# Shaping a minibinder against a Bacteroidales aspartyl protease

The target is an aspartyl protease family protein from Bacteroidales, possibly just one domain of it.

Target sequence: MKIHALARRYPTLVNRIESAAVIINPDTHDELATNGIWDTGATNSVITKKAAQKLKLPIREFTDVHGVGGLIPDVPVYLVDIRLNNENIVVRARVTECEDLSIDGQIDMLIGMNIIRQGDFAISNYEGKTTMTFRVPSLSCIDYVKEIEDNNRFFKIHEINVRNHVTDKCGCGSGKLYKNCHGSGIYNPQE

The binder is a helical miniprotein of 86 residues.

Starting sequence: SEEEEEEEEERVELFGEMLEQALKQMEREPEMYESLLKALVNRFFQLYGRFKSPELKERLLEVFVAFLGAAREIERREKEEEEEEQ

In silico complex, binder last:
Amino acid sequence: MKIHALARRYPTLVNRIESAAVIINPDTHDELATNGIWDTGATNSVITKKAAQKLKLPIREFTDVHGVGGLIPDVPVYLVDIRLNNENIVVRARVTECEDLSIDGQIDMLIGMNIIRQGDFAISNYEGKTTMTFRVPSLSCIDYVKEIEDNNRFFKIHEINVRNHVTDKCGCGSGKLYKNCHGSGIYNPQE
Amino acid sequence: SEEEEEEEEERVELFGEMLEQALKQMEREPEMYESLLKALVNRFFQLYGRFKSPELKERLLEVFVAFLGAAREIERREKEEEEEEQ
Repeated sequence: MKIHALARRYPTLVNRIESAAVIINPDTHDELATNGIWDTGATNSVITKKAAQKLKLPIREFTDVHGVGGLIPDVPVYLVDIRLNNENIVVRARVTECEDLSIDGQIDMLIGMNIIRQGDFAISNYEGKTTMTFRVPSLSCIDYVKEIEDNNRFFKIHEINVRNHVTDKCGCGSGKLYKNCHGSGIYNPQE
Repeated sequence: SEEEEEEEEERVELFGEMLEQALKQMEREPEMYESLLKALVNRFFQLYGRFKSPELKERLLEVFVAFLGAAREIERREKEEEEEEQ
């Protein structure tokens, strides 16, 4: 099984995640290069009406869309292929129509959960730099609560073992604690 | 209920507007005729099945039947224009 991945690496913290995308008419193979916004809060992915018109996409269905301002009835639905990187991730998806996604018209797509759930999606903000990455297929479960719990259990076990060892009385019969006798050179919490 | 009938009445009006836009698209882009017609037939039956007011179901049907007649006329006119260009 081939593993495909993409990443977007920002030099700063950002307030939305964008990446290059190519919208492809599955019947004609015509392409529209654009930028997509990644949105885990969107159930469905979206394209602009302008993008649908440029690609001459036939309407496949109509559906109601639940937006922030309430129900939006009778929204066109298209079928598209989407290339999410330099040709390694191509996803077929149903997308709904919207009017606009950006002021400058360079964003024609919103990448929602119907695409995101096909793989592993992560965002990190290490050292003041936002990085997004996405991998298909899904290969692992990322759970920081479990990671922290496992790490805490590991260090608590080592702390208990070291504490019991260094606070145990030395077997030499001096009456001193092990850490103050034969164990004085062994215990080093910085190691 | 009165709120449900008000919603259904608004949906009939919006559906009519959508059908008018569809007729314009069929004239502008004749290659989209079949896919758009199929999508609208399916949408009509979805809406018709959800409506509870018999009066509003009838109005929805009337609007859709008028659309079908207009769409058929657009298709017929496009066929005649093709033959004249031969």

The site comprises the target's strand residues R60, E61, F62 and T63, flanked by loop residues K56, L57, P58, I59, D64, L71, P73 and D74. All structures and binding effects here come from computation rather than experiment. Each design modifies the working design, the best so far, and is compared with it.

## The strand and its flanking loops

Q: Binder R43, in helix 2, rests against target F62 and T63 and forms salt bridges with D64 and D74. What does R43->L do?

A: It is predicted to weaken binding severely, and no reliable pose emerges. Leucine cannot pair with either aspartate, which probably explains the loss. R43 stays.

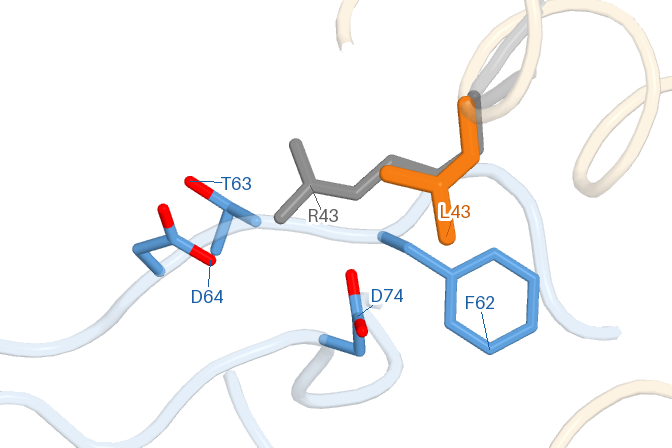
R43->L overlaid on the earlier pose near target F62, T63, D64 and D74, with the old side chain gray, the new one orange and target residues blue. Dashes in these pictures mark polar contacts in a single prediction; the text counts only contacts that most of the models share.

Q: Binder L14 (helix 1) grazes target P73, M32 (loop) lies against K56, L57 and P58, and S35 (helix 2) brushes P58 and I59. How does L14->H/M32->H/S35->A fare?

A: Computed binding goes up, and this becomes the working design. H14 packs against target P73 and D74 and hydrogen-bonds to D74. H32 contacts K56 and P58 and hydrogen-bonds to the K56 backbone, while A35 remains peripheral. The new hydrogen bonds may help, though the substitutions' effects cannot be separated.

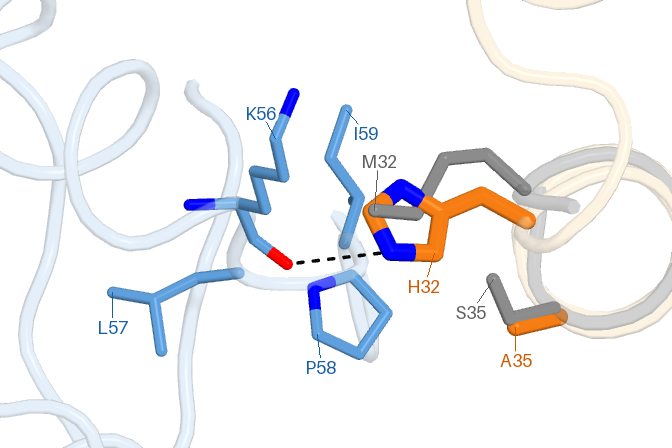
M32->H/S35->A beside target K56, L57, P58 and I59.

Q: Binder M18, in helix 1, packs against target F62 and D74. What follows from M18->Y?

A: This is predicted to be highly damaging, leaving no trustworthy pose. A rigid ring may not fit where flexible methionine does. M18 is retained.

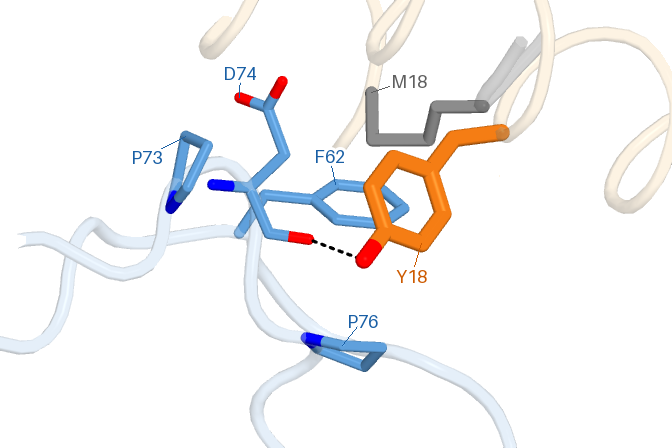
M18->Y near target F62, P73, D74 and P76.

Q: Binder E10 (helix 1) and A70 (helix 3) have no lasting target contact, and Q25 (helix 1) grazes target I59. What about E10->R/Q25->Y/A70->E?

A: The set is predicted to be tolerated, without gain, and is not adopted. Y25 only brushes target L57 and the other two stay unengaged, so these positions probably contribute little.

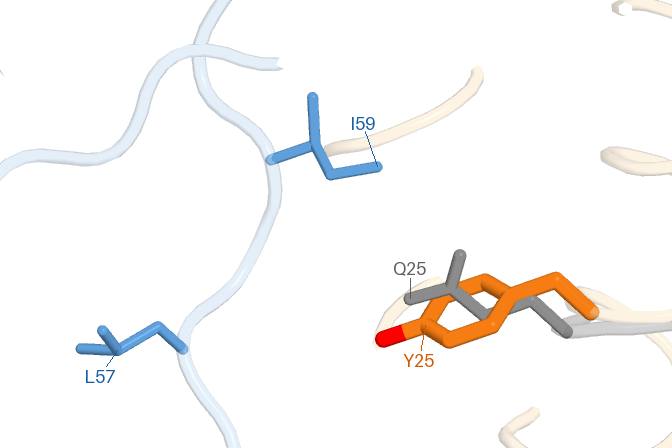
Q25->Y near target L57 and I59.

## Around target F62 and D74

Q: Binder H14 sits against target P73 and D74, hydrogen-bonding to the latter. What is the effect of H14->N?

A: Computed binding drops sharply, so H14 stays. N14 keeps the P73 contact but loses D74. Asparagine can donate hydrogen bonds too, but it apparently lacks the reach or geometry of the histidine ring here.

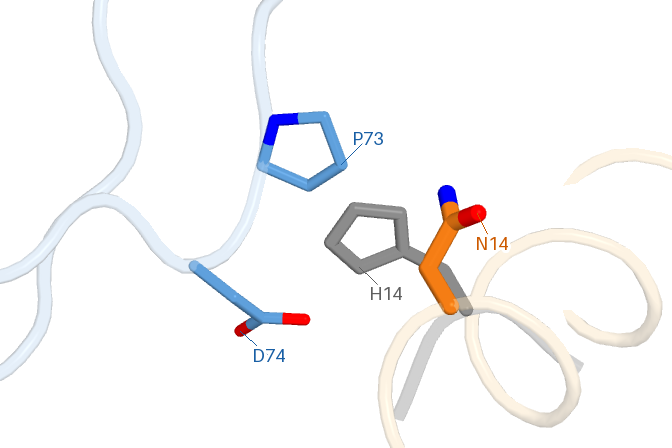
H14->N beside target P73 and D74.

Q: Binder M18 contacts target F62 and D74, and A35 lightly touches P58 and I59. How does M18->T/A35->T fare?

A: The pair is predicted to strengthen binding, and both substitutions are carried forward. T18 keeps both of methionine's partners, and T35 settles against target P58. A compact residue at 18 and a fuller one at 35 may fit more snugly, but neither can take the credit alone.

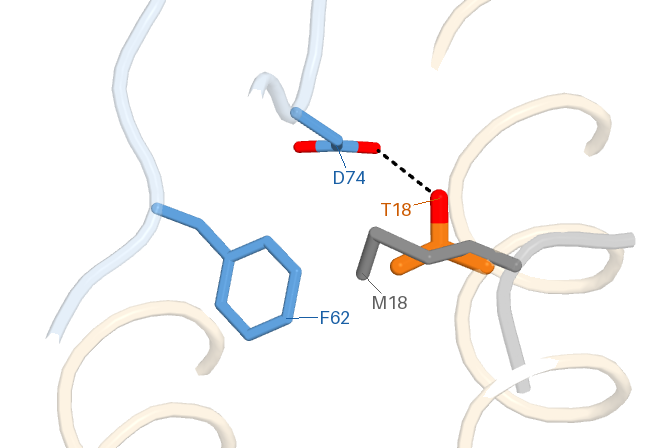
M18->T beside target F62 and D74.

Q: In helix 2, binder A39 lies against target R60, E61 and F62, and R50 forms a salt bridge with D64. What does A39->Y/R50->V do?

A: It is predicted to destabilize the complex greatly, with no dependable pose, and is discarded. Tyrosine may collide with the target strand, and valine cannot supply the salt bridge. Either or both could be responsible.

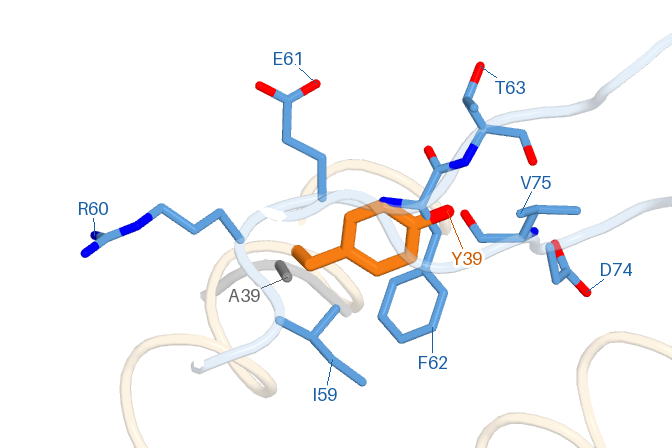
A39->Y overlaid on the earlier pose among target I59, R60, E61, F62, T63, D74 and V75.

## The rim and the center

Q: Binder A22, in helix 1, makes no persistent target contact. What follows from A22->G?

A: The substitution is predicted to be advantageous and enters the working design. G22 makes no persistent contact either, so the contacts do not explain the gain.

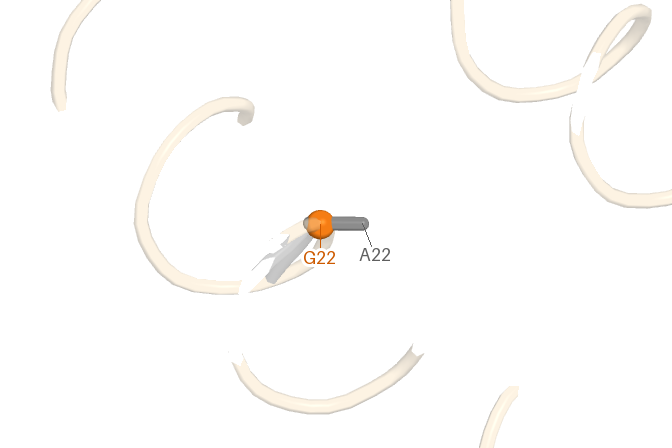
A22->G, with no target residue close enough to draw.

Q: Binder R43 still contacts target F62 and T63 and pairs with D64 and D74. What does R43->L do in this background?

A: It is again predicted to impair binding, though less drastically, and R43 stays. L43 packs against target F62 and D74, while binder R11 picks up a salt bridge to D74. That may partly compensate, but both results suggest that hydrophobic packing cannot replace arginine's charge.

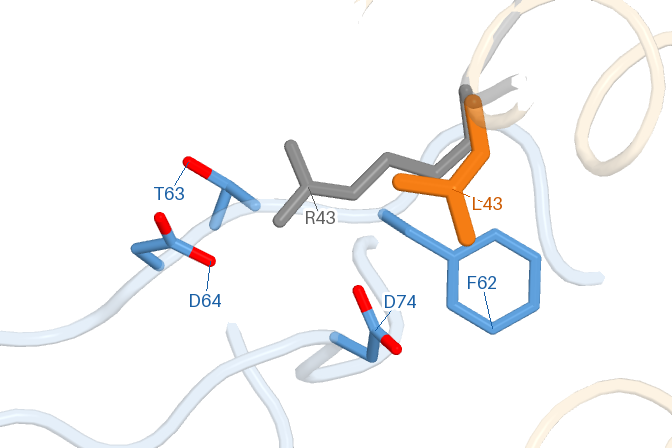
R43->L beside target F62, T63, D64 and D74.

Q: Binder Q25 only skims target I59. What about Q25->E?

A: Computed binding is essentially unchanged, and the working design keeps Q25. E25 has no stable target contact, while binder R28 gains one with target Q53. As with tyrosine, position 25 seems too peripheral to matter much.

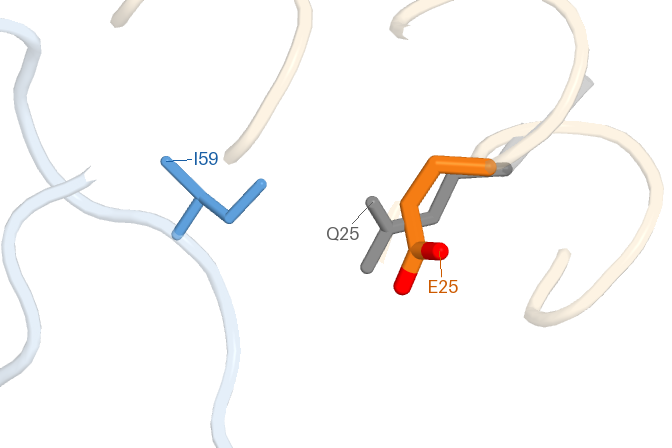
Q25->E near target I59.

Q: Binder L36, in helix 2, packs against target I59 and F62, and R50 pairs with D64. How does L36->Y/R50->Q fare?

A: The pair is predicted to weaken binding substantially and is dropped. Y36 contacts target P58 and I59 but not F62, Q50 loses D64, and binder H32 no longer packs against K56. Displaced packing and the missing charge pair could both contribute.

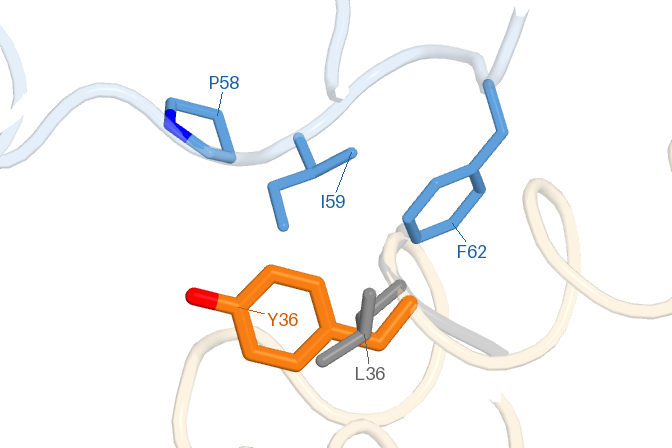
L36->Y beside target P58, I59 and F62.

## The aspartates and the neighboring ring

Q: Binder R11 (helix 1) pairs with target D64 and rests on P73, L40 (helix 2) contacts F62, and R50 also pairs with D64. What does R11->Y/L40->T/R50->L do?

A: Computed binding falls steeply, no credible pose remains, and the working design stands. Removing two positive charges near target D64 is a plausible cause, as is offering less nonpolar surface to F62.

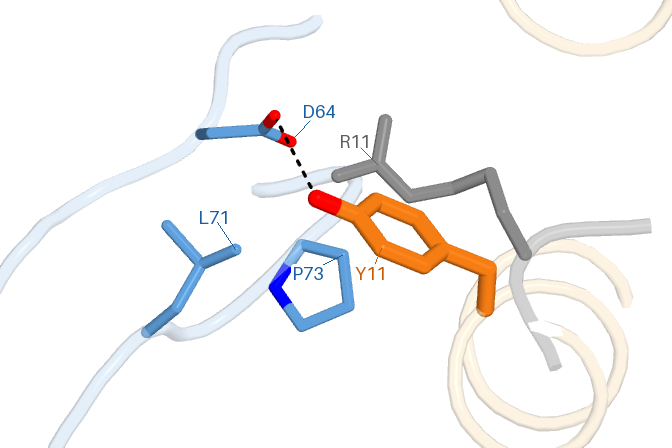
R11->Y near target D64, L71 and P73.

Q: Binder T18 contacts target F62 and D74 and, in the current model, hydrogen-bonds to D74. What is the effect of T18->F?

A: It is predicted to destabilize the complex, so T18 remains. F18 touches both partners but cannot make the hydrogen bond. Binder R11 also leaves target D64 and P73 to pair with D74. Together with the tyrosine result, this suggests that aromatic rings are too bulky here.

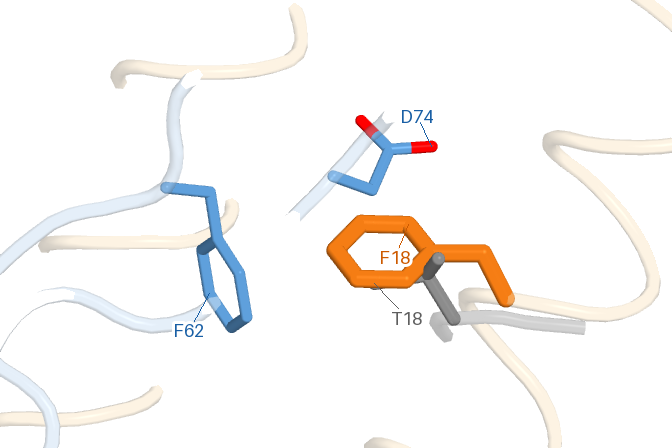
T18->F beside target F62 and D74.

Q: Binder F15 (helix 1) grazes target D74, L40 contacts F62, and R43 touches F62 and T63 while bridging D64 and D74. What follows from F15->Y/L40->I/R43->Q?

A: The combination is predicted to impair binding heavily and is set aside. Y15 and I40 keep their predecessors' contacts. Q43 touches target F62 and hydrogen-bonds to D74, but both salt bridges are gone. Elsewhere, binder R11 gains a salt bridge to target D74, A39 gains contact with E61, and H32 loses its packing against K56. Given the leucine results, the lost charge at 43 is the likeliest cause, though it is not isolated here.

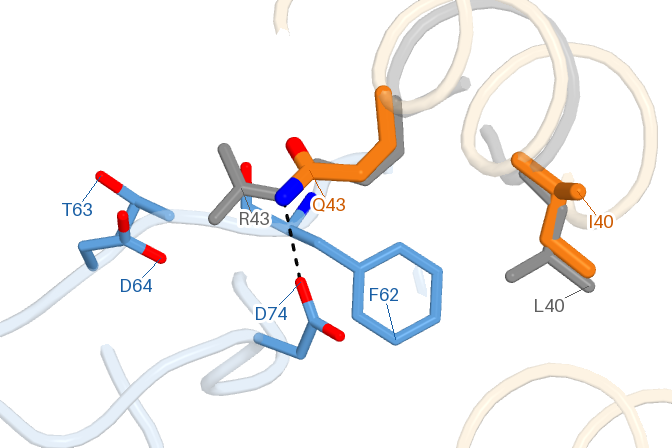
L40->I/R43->Q beside target F62, T63, D64 and D74.

Q: Binder R11 engages target D64 and P73, and A39 lies against R60 and F62. How does R11->S/A39->D fare?

A: It is predicted to be very damaging, yields no reliable pose and is not kept. Serine gives up a salt bridge, while aspartate may force a negative charge into a tight space near target E61 and F62.

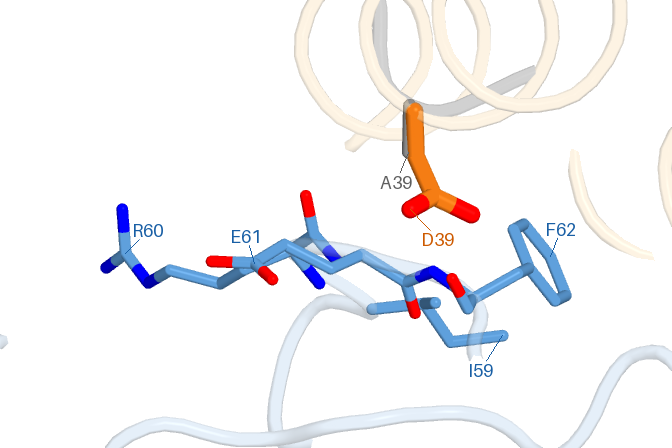
A39->D overlaid on the earlier pose near target I59, R60, E61 and F62.

Q: Binder R11, R43 and R50 all pair with target D64; R11 also touches P73, and R43 engages F62, T63 and D74. What does R11->M/R43->A/R50->K do?

A: Computed binding goes far down, with no convincing pose, and the arginines stay. A lone lysine probably cannot stand in for their network of salt bridges.

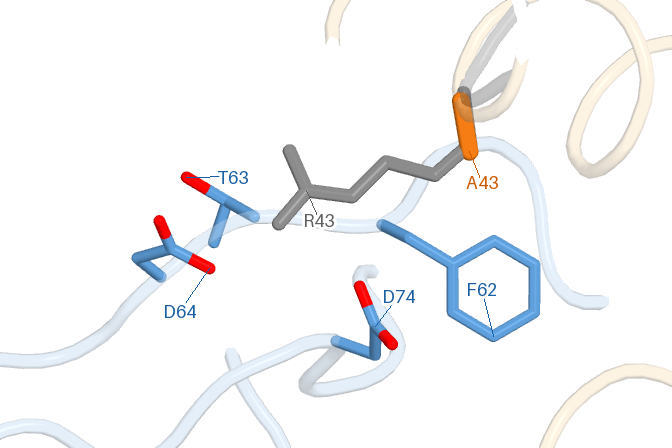
R43->A overlaid on the earlier pose near target F62, T63, D64 and D74.

## The interface as a whole

The best design carries L14->H/M18->T/A22->G/M32->H/S35->T. It is predicted to bind far better than the starting design, with a confidently modelled interface.

Final sequence: SEEEEEEEEERVEHFGETLEQGLKQMEREPEHYETLLKALVNRFFQLYGRFKSPELKERLLEVFVAFLGAAREIERREKEEEEEEQ

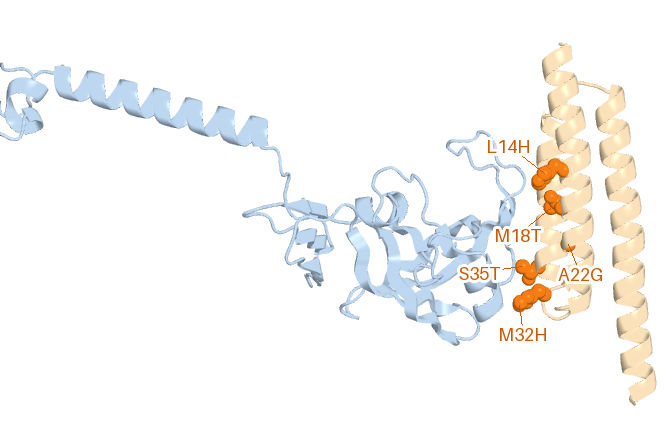
The whole final complex, with the target pale blue, the binder pale orange and side chains that differ from the start as orange spheres.

The predictions favor positive charge facing target D64 and D74. The evidence is clearest for binder R43, which reaches both. R11 and R50 also pair with D64, but are only ever replaced alongside other residues. Binder H14 and T18 add hydrogen bonds to target D74.

Around target F62, the predictions favor modest nonpolar side chains: binder L36, L40 and the small A39. At the edge, binder H32 meets target K56 and P58, and T35 meets P58. Glycine is favored at binder position 22 for reasons that are unclear, while 10, 25 and 70 appear permissive.

The predictions argue against uncharged residues at binder position 43, asparagine at 14 and aromatic rings at 18. Less certainly, since these substitutions come in combinations, they also discourage tyrosine at 36, bulk or negative charge at 39, and giving up the arginines at 11 and 50.